The target was the bacterial ribonuclease VapC: MTYLYLLDTNIISELIKNPRGVIFSKIQNVGEDTVCTSIIVACESRFGAEKKNSQKLTEKVEIILDSIEILPLTHPVEQYYAEIRTDLEQQGTPIGGNDLLIAAHCLSLGLTLVTNNVREFSRVPNLKVENWLNPN

The starting binder was a nanobody, numbered sequentially along its chain: QVQLVESGGGLVQAGGSLRLSCGASGTVDYIFYTGWYRQASGKQRELVASIFLKSHAYYADSVKGRFTISRDNAKNTVYLQMNSLKPEDTAVYYCKAAYFGGDDYEVYWGQGTQVTVSS

The two are predicted to dock like this:
């Protein structure tokens, strides 16, 4: 299997909120075997459901996370993390800690990050970023 | 509305095989996810294998290489082929399906089928 796209938390959230929306349609178009997410994204999604204390939301999160492949953080993610964080701090434009891990995860695997947060992630050198909610 | 019926469970000796079936009936728009879960006595229910959309399959590490999930769209049925069974595979096996019901996800569970693997 060859993954191409790693889905960020805000994309998972959109898939949950709008099950017949543009994200679901795009997954069908690019092929379900090309799409994955990060263990960091899974952590954030489960935390979001836990925080709201909603059984219905938890069940939806479980269906989505059981549907797509959740990739672990493995060596050499730490090398990409250190390079990205150093570059961004030197530029005075840090991003959130989990976003750093997600970006490093994508770079270490050569994947395109799918996110609605294009402004933040576009600061990461060499990271391919797509926004499936606003394609322009 | 959607009825999920598991079948194919039973007693088998270690090293043997079983094939579980999960049939969906009733009025459904589109089943996009079917998963097999198991619950051993005194344990939490765990995902064993799933199929998403046409072909994307997931397997738990404990069953990779031994279990195979497949779909027969003509029969609206999902199968779990279980080979090289171990006593640790003893559990009640449930299927779970997710489909669209109007504007939202709908999730249904089957009633479960017992698998017992004797040493």
């Amino acid at each position: 299997m060859t993954y191409l796209y790693l889905l960020d938390t805000n994309i998972i959230s959109e898939l949950i909120k709008n099950p017949r929306g543009v994200i679901f349609s795009k997954i069908q178009n690019v092929g379900e075997d090309t799409v994955c997410t990060s263990i960091i994204v899974a952590c954030e999604s489960r935390f979001g459901a836990e925080k709201k204390n909603s059984q219905k939301l938890t069940e939806k999160v479980e269906i989505i996370l059981d549907s797509i492949e959740i990739l672990p953080l493995t060596h050499p993610v730490e090398q990409y993390y250190a390079e990205i964080r150093t570059d961004l701090e030197q530029q005075g434009t840090p991003i959130g800690g989990n976003d750093l891990l997600i970006a490093a995860h994508c770079l270490s695997l050569g994947l395109t990050l799918v996110t609605n947060n294009v402004r933040e992630f576009s600061r990461v050198p060499n990271l391919k970023v797509e926004n499936w909610l606003n394609p322009n | 509305q959607v009825q999920l019926v598991e079948s194919g469970g039973g007693l088998v000796q270690a090293g043997g095989s079983l094939r579980l079936s999960c049939g969906a009936s009733g009025t459904v728009d589109y089943i996009f996810y079917t998963g097999w879960y198991r619950q051993a006595s005194g344990k939490q229910r765990e995902l064993v294998a799933s199929i998403f959309l046409k072909s994307h399959a997931y397997y738990a590490d404990s069953v990779k290489g031994r279990f195979t999930i497949s779909r027969d769209n003509a029969k609206n049925t999902v199968y779990l082929q279980m080979n090289s069974l171990k006593p640790e595979d003893t559990a009640v096996y449930y299927c779970k399906a997710a489909y669209f019901g109007g504007d939202d996800y709908e999730v249904y569970w089957g009633q479960g089928t017992q698998v017992t693997v004797s040493s």

All structures and outcomes described here were predicted by a model, not measured in an experiment.

The first candidate combined F52L, S55R, K96A and D104E. The binder's Phe52 had rested against target Ile27, Glu32 and Ser67, and its Ser55 had hydrogen-bonded to Glu32 and Asp33. Its Lys96 had touched target Ile63, while its Asp104 had formed salt bridges with Lys56 and Lys60. Introduced together, the changes severely compromised predicted affinity. No reliable complex emerged, and no single change could be blamed.

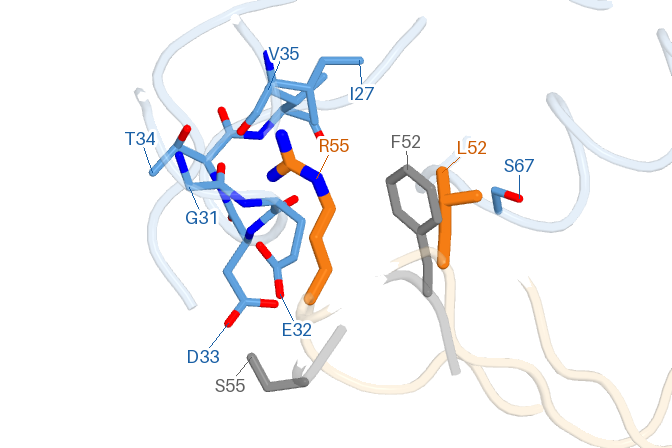
F52L and S55R laid onto the earlier pose near target Ile27, Glu32, Asp33 and Ser67, with old side chains gray, new ones orange and target residues blue. Dashes in these pictures mark polar contacts in a single prediction; only those that persist from model to model count as bonds in the text.

Next came Y105W in CDR3. The binder's Tyr105 had hydrogen-bonded to the backbone of target Leu15 and lain against Ile16, Pro19, Lys60 and Ile64. The prediction: essentially no change in binding. Tryptophan kept the packing and reached Ile63, but the hydrogen bond disappeared, as did binder Phe52's contact with Ile27. Gains and losses may have cancelled in this largely hydrophobic patch, and the starting design remained the current lead.

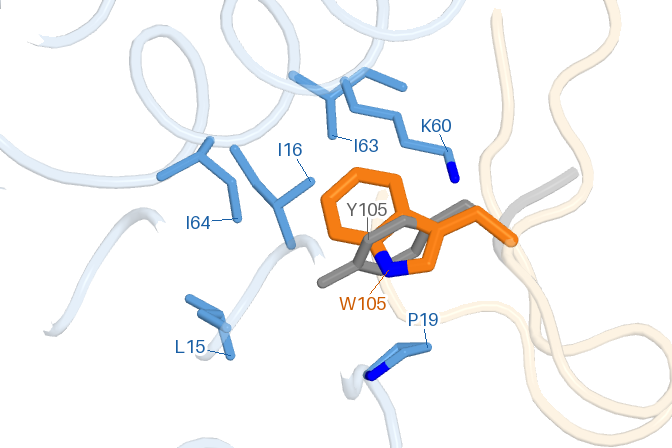
Y105W beside target Leu15, Ile16, Pro19, Lys60, Ile63 and Ile64.

Y105H replaced the same tyrosine, with its bond to target Leu15 and its hydrophobic neighbours. In the model, it appeared to impair binding severely. The binder could not be placed with confidence. Histidine is smaller and more polar than tyrosine or tryptophan, and probably covered the patch poorly.

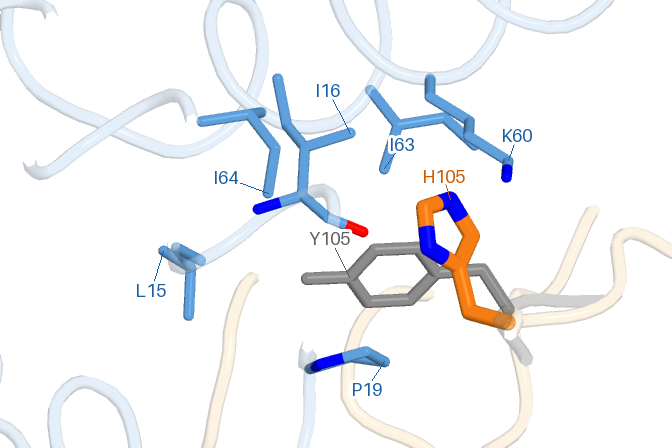
Y105H near target Leu15, Ile16, Pro19 and Ile64.

Another candidate joined D29S, F32W, L53F and Y105S. Besides Tyr105, it replaced the binder's Asp29, salt-bridged to target Arg20; its Phe32, against Phe24 and Ile63; and its Leu53, against Phe24, Gln28 and Glu32. In silico, affinity fell far below the current lead's, and no dependable pose was found. The lost charge, the added bulk or the missing ring at 105 could each have contributed.

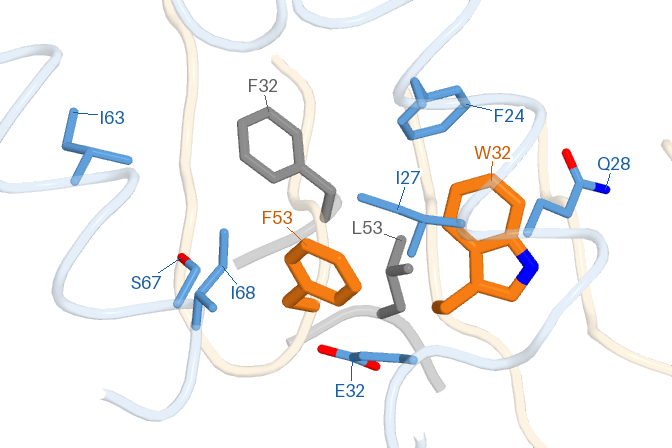
L53F and F32W around target Phe24, Gln28, Glu32 and Ile63.

K54E reversed a charge in CDR2, where the binder's Lys54 had hydrogen-bonded through its backbone to target Glu32. After this change, the binder showed a predicted gain in affinity and became the current lead. Glu54 kept the same bond, which does not require a particular side chain. The contacts did not explain the gain, particularly with an acidic target residue so close.

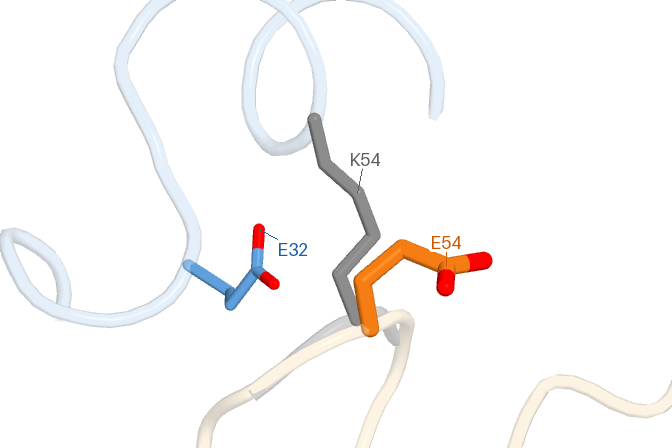
K54E next to target Glu32.

F52I altered the CDR2 phenylalanine, which in the current lead touched target Phe24, Ile27, Glu32 and Ser67. Introduced into the binder, it greatly weakened predicted affinity. Isoleucine retained only Ser67. New contacts elsewhere, including a salt bridge from binder Glu106 to target Lys56, came with losses such as Asp29's bridge to target Arg20. A branched side chain probably could not span the surface that the flat ring had covered.

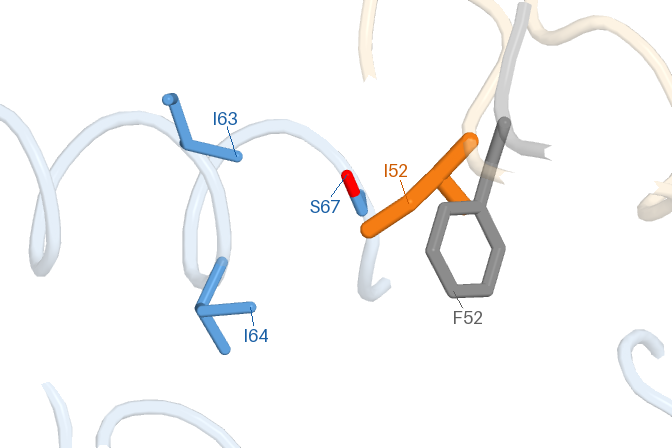
F52I near target Ile63, Ile64 and Ser67, with the old binder laid onto the new pose.

F32W was then tried alone, enlarging the CDR1 ring that sat against target Phe24 and Ile63. The computed result: a far worse binder. With no trustworthy pose to inspect, crowding by the larger indole was only a plausible explanation.

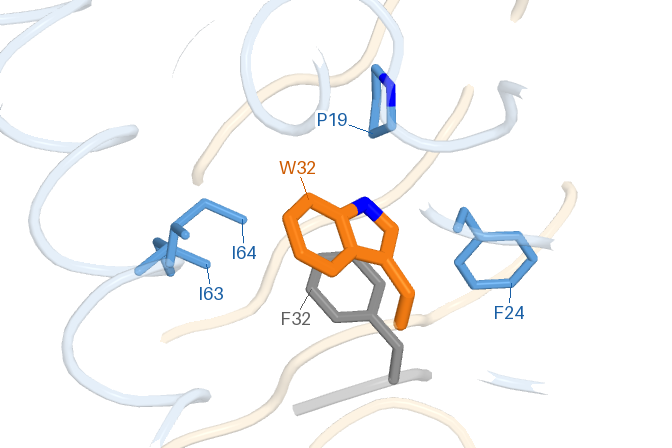
F32W among target Pro19, Phe24, Ile63 and Ile64.

F52S put a small polar residue in place of the binder's ring against target Phe24, Ile27, Glu32 and Ser67. It appeared to impair modelled binding badly, leaving no credible complex. Together with F52I, this suggested that the site needed the ring's breadth as well as its hydrophobicity.

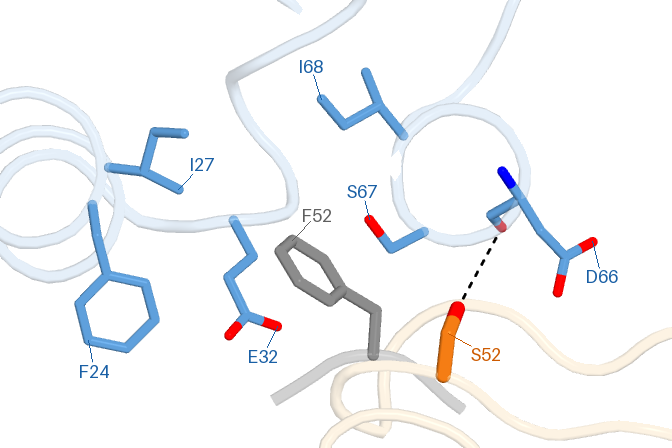
F52S near target Phe24, Ile27, Glu32 and Ser67.

L53V shortened the neighbouring binder residue, which had contacted target Phe24, Gln28 and Glu32. In silico, affinity declined relative to the current lead. Valine reached only Phe24, and the pose shifted. The binder's Phe32 left target Phe24 and Ile63 for Pro19, and its Asp29 lost Arg20. Leucine's extra reach may have helped hold the binder in register.

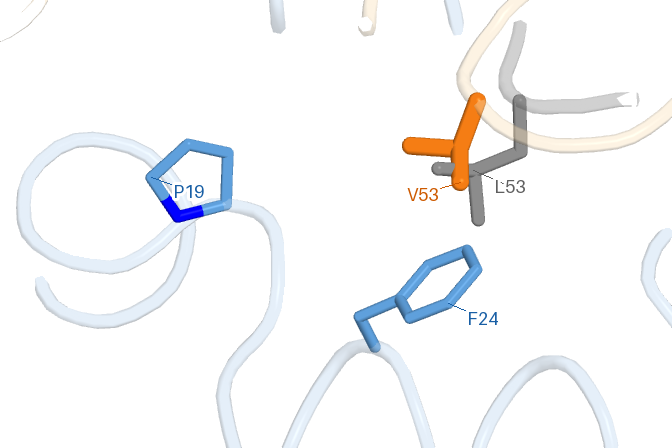
L53V near target Pro19 and Phe24, with the old binder laid onto the new pose.

The next candidate carried L53H, S55K, Y105L and V107F. The binder's Leu53 and Tyr105 had made the contacts already described, its Ser55 had hydrogen-bonded to target Glu32 and Asp33, and its Val107 had touched Ile63. After these changes, the binder showed a large predicted loss in affinity. His53 only grazed target Glu32, Lys55 leaned on it without hydrogen bonding, and Leu105 kept just Pro19 and Ile64. Phe107 spread across target Glu59, Lys60 and Ile63, but any benefit seemed outweighed by the losses, which included binder Glu54's backbone bond.

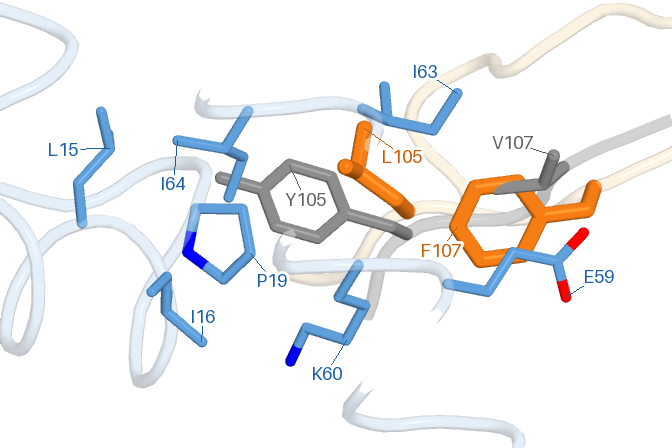
Y105L and V107F beside target Pro19, Glu59, Lys60, Ile63 and Ile64.

A98F enlarged a CDR3 alanine that had nestled against target Ile63. Introduced into the binder, it sharply reduced predicted affinity, and the model settled on no convincing arrangement. Several binder side chains already surrounded Ile63, so there was probably no room for a ring.

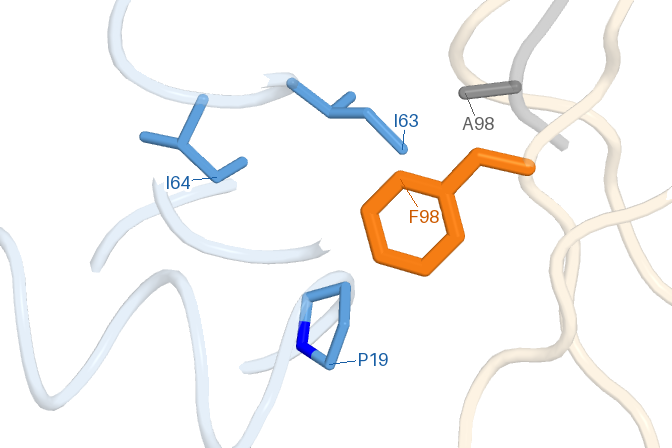
A98F near target Pro19, Ile63 and Ile64.

Y58L changed a CDR2 tyrosine that had made no steady contact with the target. The prediction: a better binder, which became the current lead. Leu58 lay against target Ile68 and Glu69, while binder Phe52 also reached Ile68. The binder gave up Ser55's bond to Asp33 and Tyr105's contact with Ile16. Leucine's compact, nonpolar side chain probably fitted this target loop better, extending the interface.

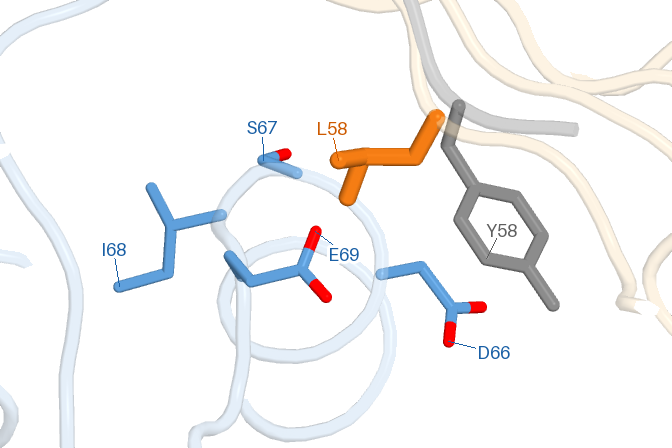
Y58L beside target Ser67, Ile68 and Glu69.

D29W, Y33S, H56N and L58Y followed as a group. The binder's Asp29 had paired with target Arg20, and its Tyr33 had covered Ile63, Asp66 and Ser67. Its His56 had touched Glu32 and hydrogen-bonded to Asp33, and its Leu58 had met Ile68 and Glu69. The set appeared to impair computed binding heavily, and no reliable pose remained. Restoring Tyr58 undid an earlier gain, but the individual costs could not be separated.

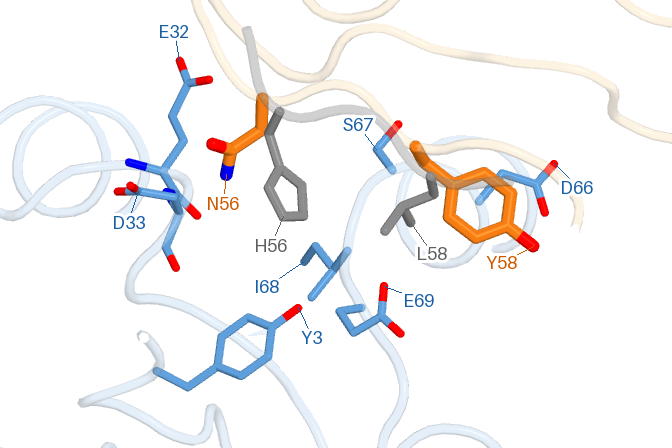
H56N and L58Y near target Glu32, Asp33, Ile68 and Glu69.

Another candidate combined L53V, L58Y, D103A and Y105H. The binder's Leu53 had met target Phe24, Gln28 and Glu32, and its Leu58 had met Ile68 and Glu69. Its Asp103 had only brushed Pro19, and its Tyr105 now rested on Pro19 and Lys60. In silico, affinity dropped far below the current lead's, without a believable complex. Valine at 53, tyrosine at 58 and histidine at 105 had each fared worse in single comparisons, so little could be learned about D103A.

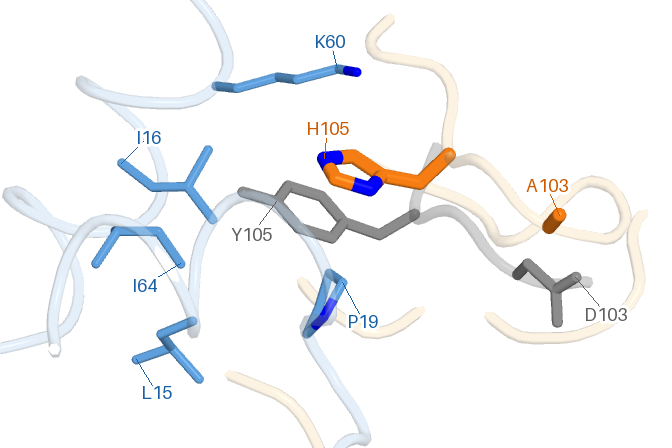
Y105H and D103A near target Pro19, Lys60 and Ile64.

V28I, F32L, Y33F and V107I were then made together. The binder's Val28 had lacked a steady target contact, its Phe32 had touched Phe24 and Ile63, its Tyr33 had covered Ile63, Asp66 and Ser67, and its Val107 had met Ile63. After these changes, the binder showed a predicted gain in affinity and became the current lead. Ile28 still had no steady partner, Leu32 only skimmed the old ring's neighbours, and Phe33 kept tyrosine's contacts without the hydroxyl. Ile107 added target Glu59. The binder's Tyr30 now lay against target Phe24 and hydrogen-bonded to Gln28, and its Leu58 reached Ser67. Less bulk at 32 may have let CDR1 settle differently, but no change could be credited alone.

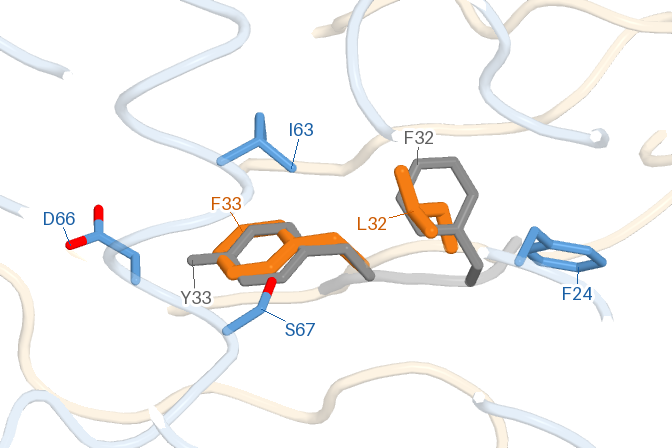
Y33F and F32L beside target Phe24, Ile63, Asp66 and Ser67.

That candidate was the best overall, carrying V28I, F32L, Y33F, K54E, Y58L and V107I. It had a confidently modelled interface and was predicted to bind far better than the starting design.

Its sequence was: QVQLVESGGGLVQAGGSLRLSCGASGTIDYILFTGWYRQASGKQRELVASIFLESHALYADSVKGRFTISRDNAKNTVYLQMNSLKPEDTAVYYCKAAYFGGDDYEIYWGQGTQVTVSS

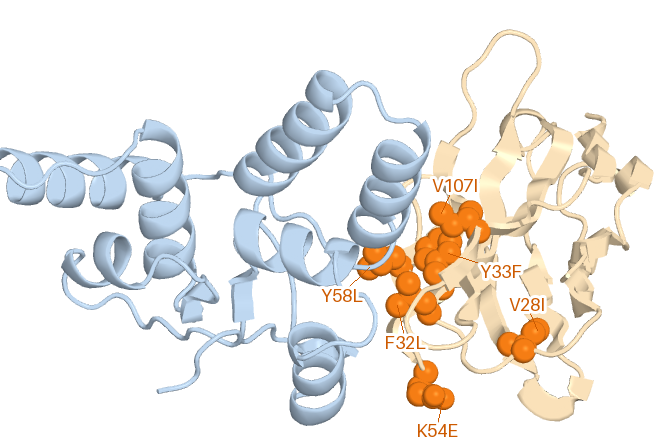
The final complex, with the target pale blue, the binder pale orange and side chains that differ from the start as orange spheres.

For this target, the predictions favored close-fitting hydrophobic coverage of Pro19, Phe24, Ile27, Ile63 and Ile68. On the binder, that meant phenylalanine at 52, leucine at 53 and 58, a large aromatic at 105 and a small residue at 98. Phenylalanine at 33 and 100 and isoleucine at 107 completed this surface, though none was tested alone.

The favored design also kept polar links: binder Asp29 to target Arg20, Tyr30 to Gln28, Tyr37 and Ser50 to Asp66, His56 to Asp33, Asp104 to Lys60, and the backbone at 54 and 55 to Glu32. Glutamate was preferred over lysine at binder position 54, for reasons the contacts did not reveal. The predictions argued against shrinking the binder's side chains at 52 or 53, placing histidine at 105, or adding bulk at 32 or 98.